The binder covers a helical, largely hydrophobic surface on a phasin family protein from Actinomycetes. It is a 66-residue minibinder with three helices: the first reaches across several parts of the target, while the second and third lie mainly along its C-terminal helical stretch.

Target sequence: MADAKTTAQNVTADLEATAGRIRELNEKLITAAKQNGNVSLDVYEKTLTDMLSFSQQAADSTQNEVISAITKAHSDYITSITKVFTGAARDALK

Starting binder: SRARLRRFFESLFAQAEVVFAAGPSLEEMREAYRRAREQVERKGGEEARLYLREVDAFHDRVERAR

Co-folded model of the target and the binder:
Amino acid sequence: MADAKTTAQNVTADLEATAGRIRELNEKLITAAKQNGNVSLDVYEKTLTDMLSFSQQAADSTQNEVISAITKAHSDYITSITKVFTGAARDALK
Amino acid sequence: SRARLRRFFESLFAQAEVVFAAGPSLEEMREAYRRAREQVERKGGEEARLYLREVDAFHDRVERAR
Repeated sequence: MADAKTTAQNVTADLEATAGRIRELNEKLITAAKQNGNVSLDVYEKTLTDMLSFSQQAADSTQNEVISAITKAHSDYITSITKVFTGAARDALK
Repeated sequence: SRARLRRFFESLFAQAEVVFAAGPSLEEMREAYRRAREQVERKGGEEARLYLREVDAFHDRVERAR
């Protein structure tokens, strides 16, 4: 049976792997947006939502309610600025 | 560990840099920052302090990049 140290190290490694995936997906999002215009805005929002959900699952796996709550507050922060950006971009493309 | 948690919080801001650079108004970014900061401050503790350092550093870069 894994002890608490091994479990905590596995959770932290998952957090670092999540960080790497976020960076990689963000680079792909920028490239897609430059190539695809309006269609890319829908894909951008979907991909962002999926990344935020993945980050939340990683945070929840720590079984630390404070880390989970902070990650939720961060997701709300990113979502609110994303909606401002994508709303303005859609208006510009009308 | 705290270092690994800090790196996780840092990674959450890689995406925010792209969104801010593309552009909502600075007033809208300030309002989102204030709300996020207040929510996290209420949690308290070392986890909150680590996140707050990162969101504060990020927002300072937003203000300077204007």

All structures and binding outcomes described here are computed predictions, not measurements.

## Round 1: F20A+V40A

Binder F20, on helix 1, has no consistent partner, while V40, on helix 2, rests against target I70. With F20A+V40A in place, the binder is predicted to underperform the starting design, which stays.

Neither alanine holds a contact, and binder V55 loses target Y77, although binder V19 gains target T82. Uncovering I70 could explain the loss, but so could removing a ring that supports the binder's own fold.

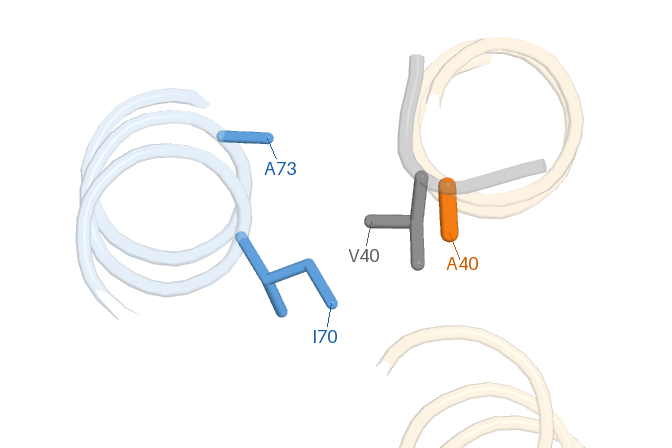
V40A beside target I70 and A73, with the old side chain in gray, the new one in orange and target residues in blue. Throughout, dashed lines are the polar contacts of just the one model drawn; the text goes by what most predictions agree on, which may be fewer bonds.

## Round 2: L5F+E47L

Binder L5 touches target I67, and binder E47, on helix 3, hydrogen-bonds to target N64 while lying against V66 and I67. Modelling L5F+E47L suggests poorer binding, so the starting design stands.

The phenylalanine adds target L15, but the leucine keeps only V66. Its side chain cannot hydrogen-bond to the loop residue N64, which may outweigh the extra packing.

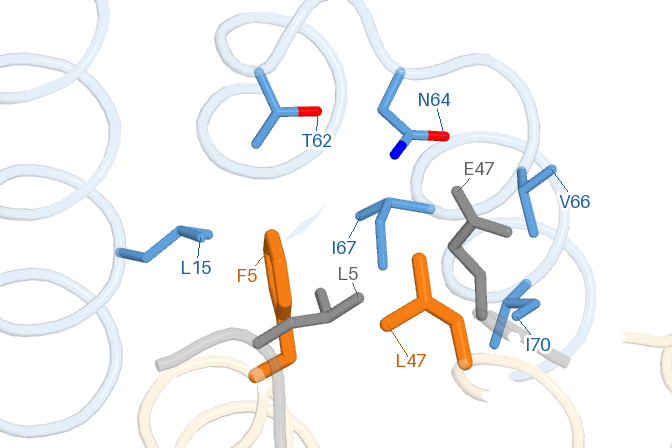
E47L and L5F with target L15, N64, V66 and I67.

## Round 3: F8M+A32P

Binder F8 sits among target L15, S55 and A59, and binder A32 meets target Y77. My guess from the prediction is that F8M+A32P leaves binding about unchanged, and neither mutation is kept.

The methionine contacts target V11, T12 and L15, and the proline adds target S80 and I81. Gains and losses may cancel, particularly as proline tends to strain a helix.

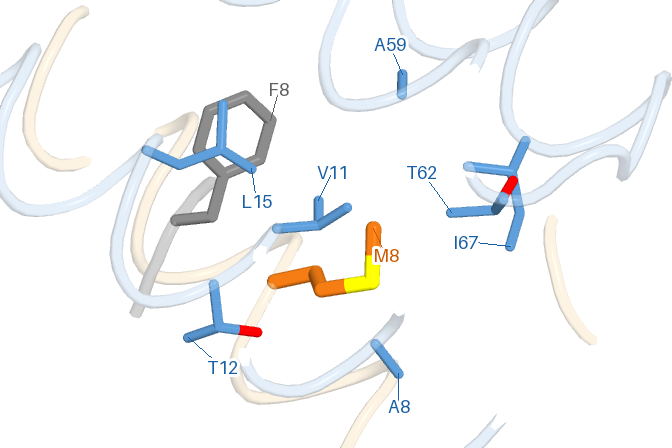
F8M among target V11, T12, L15 and A59.

## Round 4: S11A+H59Q

Binder S11 lies against target A19, while binder H59 has no regular contact. The S11A+H59Q variant is predicted to bind about as strongly as the starting design, which remains in place.

The alanine adds target I22, and the glutamine only grazes target Y77. These additions are presumably too small to matter.

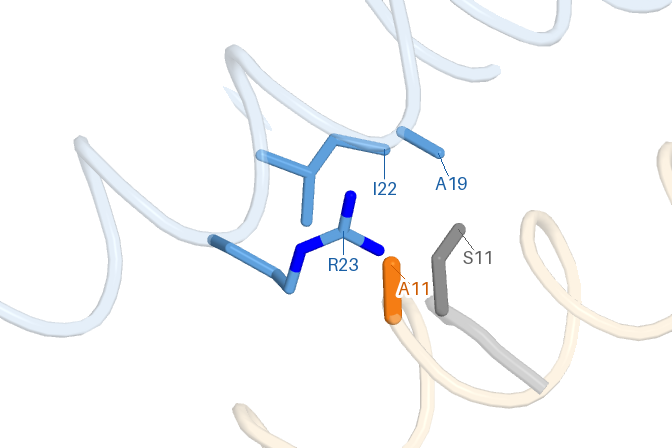
S11A near target A19, I22 and R23.

## Round 5: A36V+V55L

Binder A36, on helix 2, and V55, on helix 3, both touch target Y77. The computed verdict on A36V+V55L is an improvement, making this the best design so far.

The valine now spans target A73 and Y77, and the leucine stays on Y77. Slightly larger aliphatic groups probably fill the space around that ring better, though I cannot divide the credit. The gain comes despite binder Q15 losing target L48 and M51.

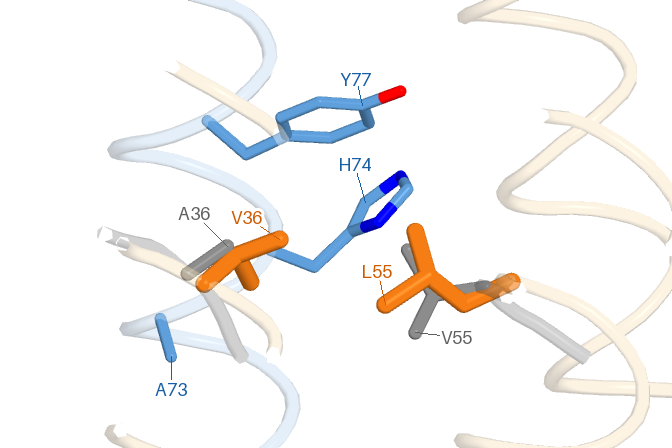
A36V and V55L around target A73, H74 and Y77.

## Round 6: A32L+K43I

Along helix 2, binder A32 touches target Y77 and binder K43 touches target A69. With A32L+K43I in place, the binder is predicted to outbind the best design so far, and both mutations carry forward.

The leucine covers target Y77, S80 and I81, and the isoleucine covers target A69 and I70. Together with binder V36, they form a nonpolar stripe that plausibly suits the hydrophobic face opposite. Binder V19 also picks up target Y44.

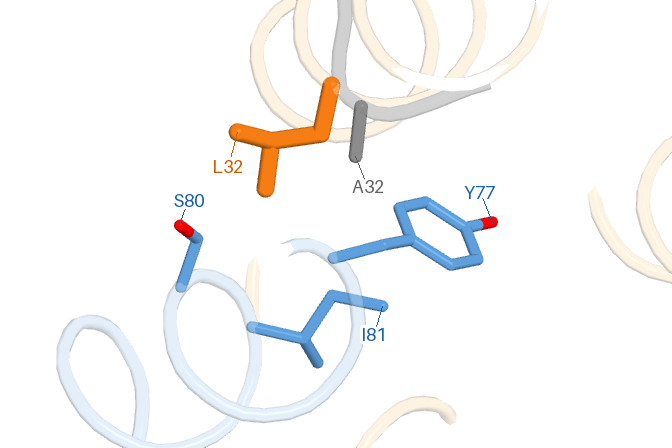
A32L against target Y77, S80 and I81.

## Round 7: L32D+E47M

Binder L32 covers target Y77, S80 and I81, while binder E47 holds its hydrogen bond to target N64. Modelling L32D+E47M suggests poorer binding, and the pair is dropped.

The aspartate keeps Y77 and I81 and hydrogen-bonds to S80. The methionine touches target N64, V66 and I67 but makes no hydrogen bond. Either that loss or the cost of placing a carboxylate among hydrophobic neighbours could be responsible.

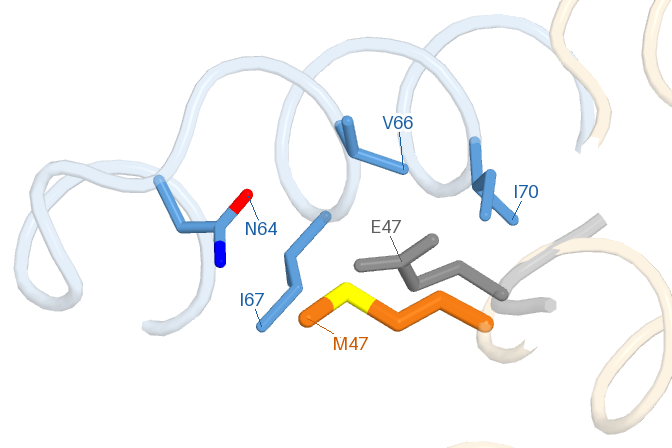
E47M beside target N64, V66, I67 and I70.

## Round 8: L32V+I43N

Binder L32 lies over target Y77, S80 and I81, and binder I43 over target A69 and I70. My reading of the prediction is that L32V+I43N weakens binding greatly, so neither is kept.

The valine falls short of I81, and the asparagine only brushes target V66, A69 and I70. Binder R4 also loses a salt bridge to target E16. Shortening one end of the stripe while making the other polar probably undoes much of its packing.

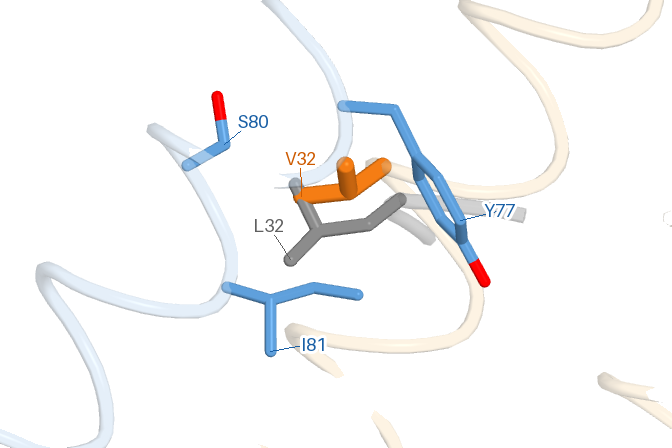
L32V with target Y77, S80 and I81.

## Round 9: R4E+L32A

Binder R4 touches target T12 and pairs with target E16, while binder L32 spans target Y77, S80 and I81. The R4E+L32A variant is expected to bind less strongly than the best design so far and is set aside.

The glutamate keeps T12 but cannot form a salt bridge with another acid, and the alanine reaches only Y77. Both losses could contribute.

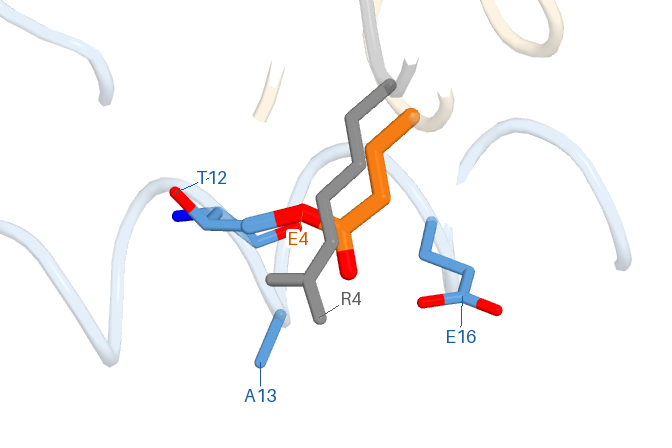
R4E near target T12, A13 and E16.

## Round 10: L12Y+F58L

Binder L12 rests on target H74 and hydrogen-bonds to it through the backbone, and binder F58 leans on target Y77. The computed verdict on L12Y+F58L is a large setback, and the pair is discarded.

The binder cannot be placed reliably, so there are no new contacts to read. Tyrosine may be too bulky or polar for the space beside H74, though losing the ring at binder position 58 may also matter.

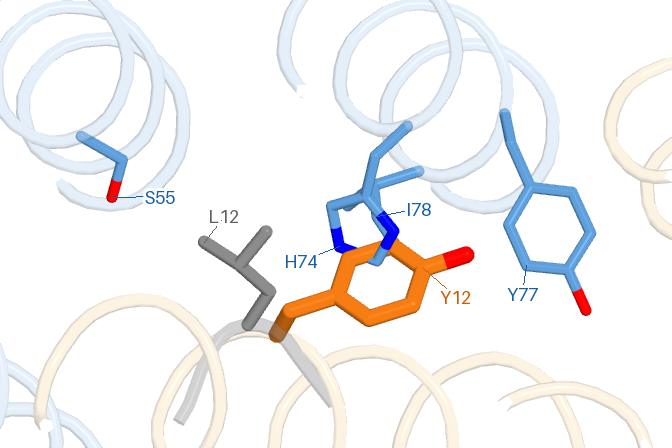
L12Y laid onto the earlier design's pose, with target S55, H74, Y77 and I78.

## Round 11: V19W+E28V

Binder V19 contacts target Y44, I81 and T82, while binder E28 hardly reaches target V84. With V19W+E28V in place, the binder is predicted to outbind the best design so far, and it takes over that role.

The tryptophan keeps those partners and adds target F85, which binder A22 gives up, while the new valine settles against V84. A broad aromatic ring and a nonpolar replacement for an acid both seem suited to this hydrophobic patch, although their effects are not separated.

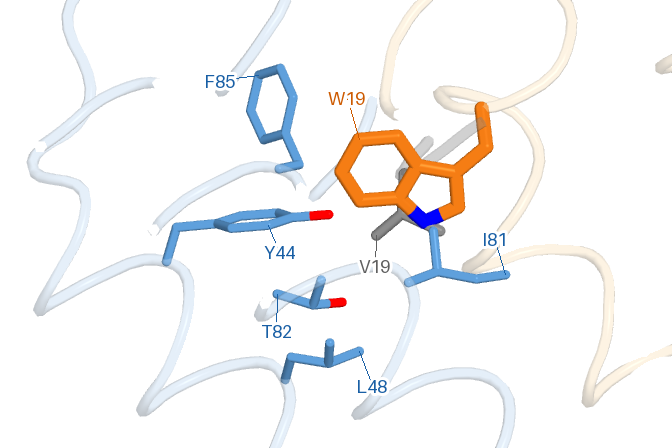
V19W among target Y44, L48, I81, T82 and F85.

## Round 12: Q15D+E47R

Binder Q15 now lies against target N26, and binder E47 still engages target N64, V66 and I67. Modelling Q15D+E47R suggests far poorer binding, so neither mutation stays.

No trustworthy arrangement of the complex emerges. Aspartate is shorter than glutamine, charged and less comfortable in a helix, while arginine reverses the charge beside N64. Either might unsettle the interface.

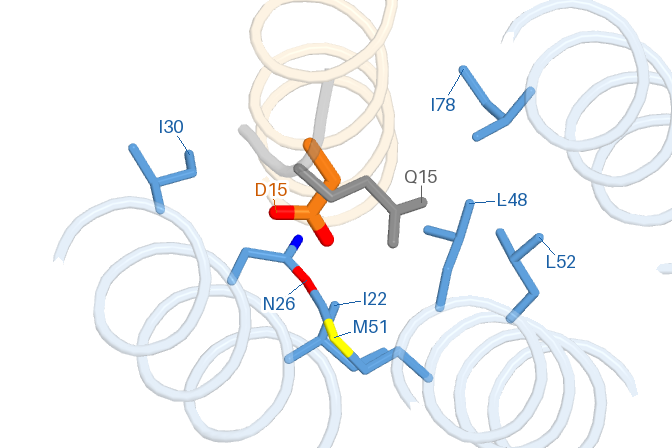
Q15D laid onto the earlier design's pose, with target I22, N26, L48 and M51.

## Round 13: E10L+V36W

Binder E10 has no lasting contact, and binder V36 fits against target A73 and Y77. My guess from the prediction is that E10L+V36W weakens binding sharply, and the pair is left behind.

The leucine finds no partner, and the tryptophan touches the same residues as the valine did. Binder R4 leaves target T12 and approaches the like-charged target K5. The contacts do not fully explain so large a drop, though I suspect tryptophan crowds the site.

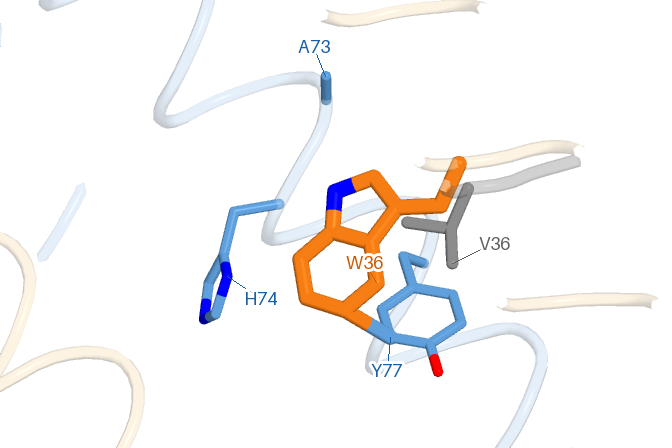
V36W beside target A73, H74 and Y77.

## Round 14: F8Y+L32F

Binder F8 touches target L15 and A59, and binder L32 touches target Y77, S80 and I81. The F8Y+L32F variant is predicted to bind less strongly and is not retained.

The tyrosine trades A59 for a hydrogen bond to target T71, while the phenylalanine keeps the leucine's partners. The new bond may not repay the cost of burying a hydroxyl, or a rigid ring may fit binder position 32 less well.

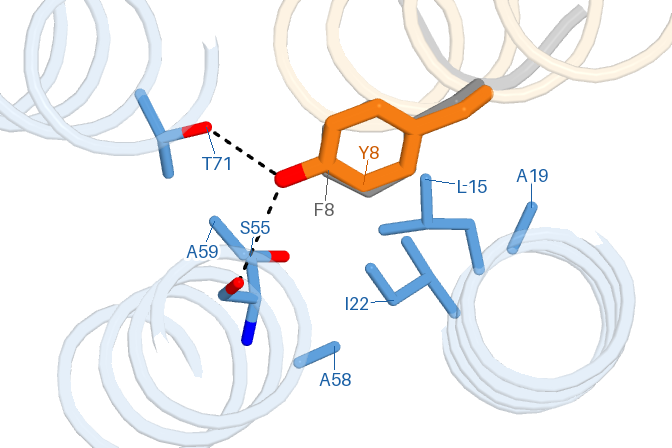
F8Y with target L15, S55, A59 and T71.

## Round 15: P24M+Y33W

Binder P24, in the loop after helix 1, nestles against target I81, V84 and F85, while binder Y33 skims target Y77. The computed verdict on P24M+Y33W is a large setback, leaving the best design so far unchanged.

Both new residues keep the same partners, but the binder shifts, and its L5, F8 and F9 lose target I67, A59 and I70, respectively. Losing proline's rigidity or adding tryptophan's bulk may alter how the helices sit.

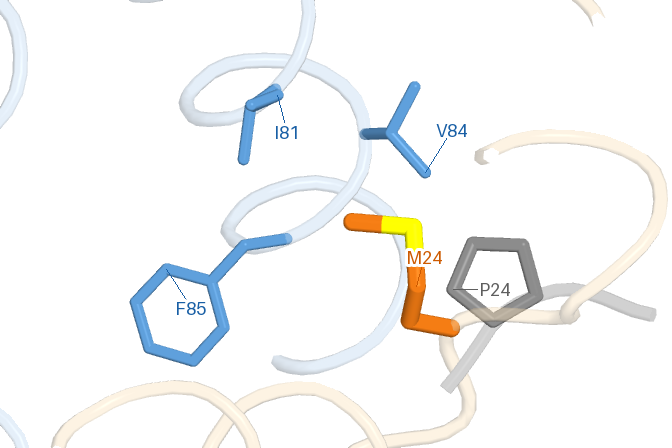
P24M with target I81, V84 and F85, the old binder laid onto the new pose.

## Round 16: V36A+I43E

Binder V36 meets target A73 and Y77, and binder I43 meets target A69 and I70. With V36A+I43E in place, the binder is predicted to fall far behind the best design so far, which stays.

The modelled complex is too uncertain to show contacts. I infer that shrinking the middle of the helix 2 stripe and charging its end leaves a poor match for the nonpolar surface.

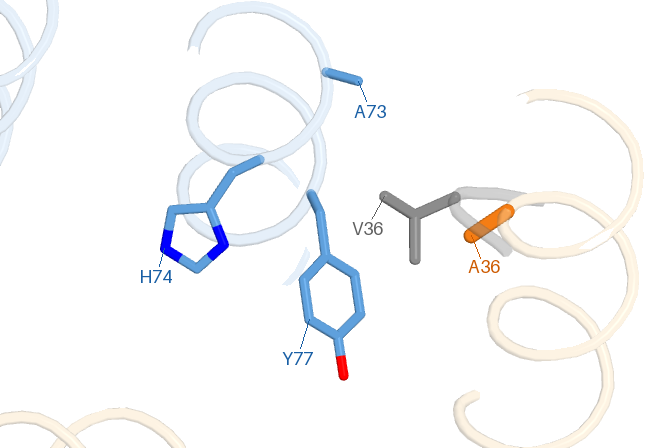
V36A laid onto the earlier design's pose, with target A73, H74 and Y77.

## Round 17: Q15S+G44L

Binder Q15 contacts target N26, and binder G44, in the loop before helix 3, lightly touches target V66. Modelling Q15S+G44L suggests much poorer binding, and neither mutation is adopted.

Again the binder has no dependable placement. Serine may be too short to stand in for glutamine, or the turn may need backbone angles that glycine adopts more easily than leucine.

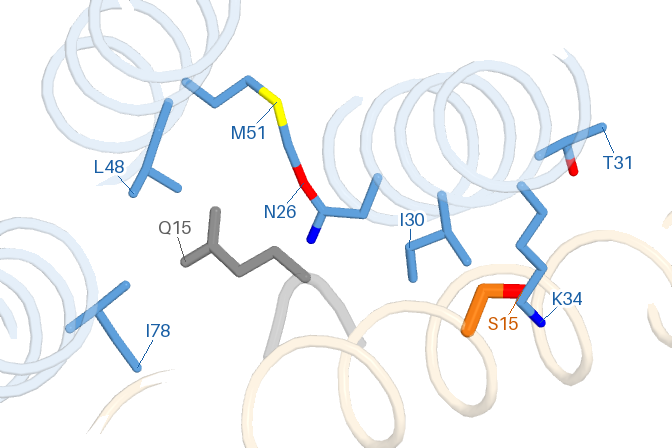
Q15S laid onto the earlier design's pose, with target N26, I30, L48 and M51.

## The resulting design

The best design overall comes from round 11 and carries V19W+E28V+A32L+A36V+K43I+V55L. It is predicted to bind far better than the start, with a confidently modelled interface.

Final binder: SRARLRRFFESLFAQAEVWFAAGPSLEVMRELYRRVREQVERIGGEEARLYLRELDAFHDRVERAR

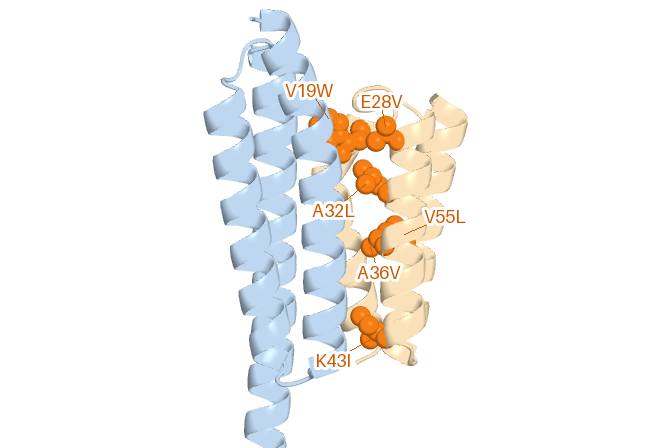
The whole final complex, with the target in pale blue, the binder in pale orange and side chains that differ from the start as orange spheres.

## What this target wants

The predictions favor a stripe of medium-sized aliphatic side chains on binder helix 2: V28, L32, V36 and I43, following the target from A69 to V84. Binder L55 and F58 help enclose target Y77, and a large aromatic at binder position 19 joins P24 over target I81 and F85. Because mutations come in pairs, each individual preference remains an inference.

The favored design also keeps hydrophobic binder L5, F8 and F9 on target L15, A59, I67 and I70, and binder L12, F13 and Y51 around target H74. Its polar contacts include binder R4 and R7 with target E16, binder E47 with target N64, and binder Q15 with target N26.

The predictions disfavor variants with polar or charged residues at binder positions 32 and 43, aromatic bulk or further trimming at 32 and 36, or tyrosine at 8 or 12. They also argue for caution in replacing binder Q15, E47 or the loop residues P24 and G44.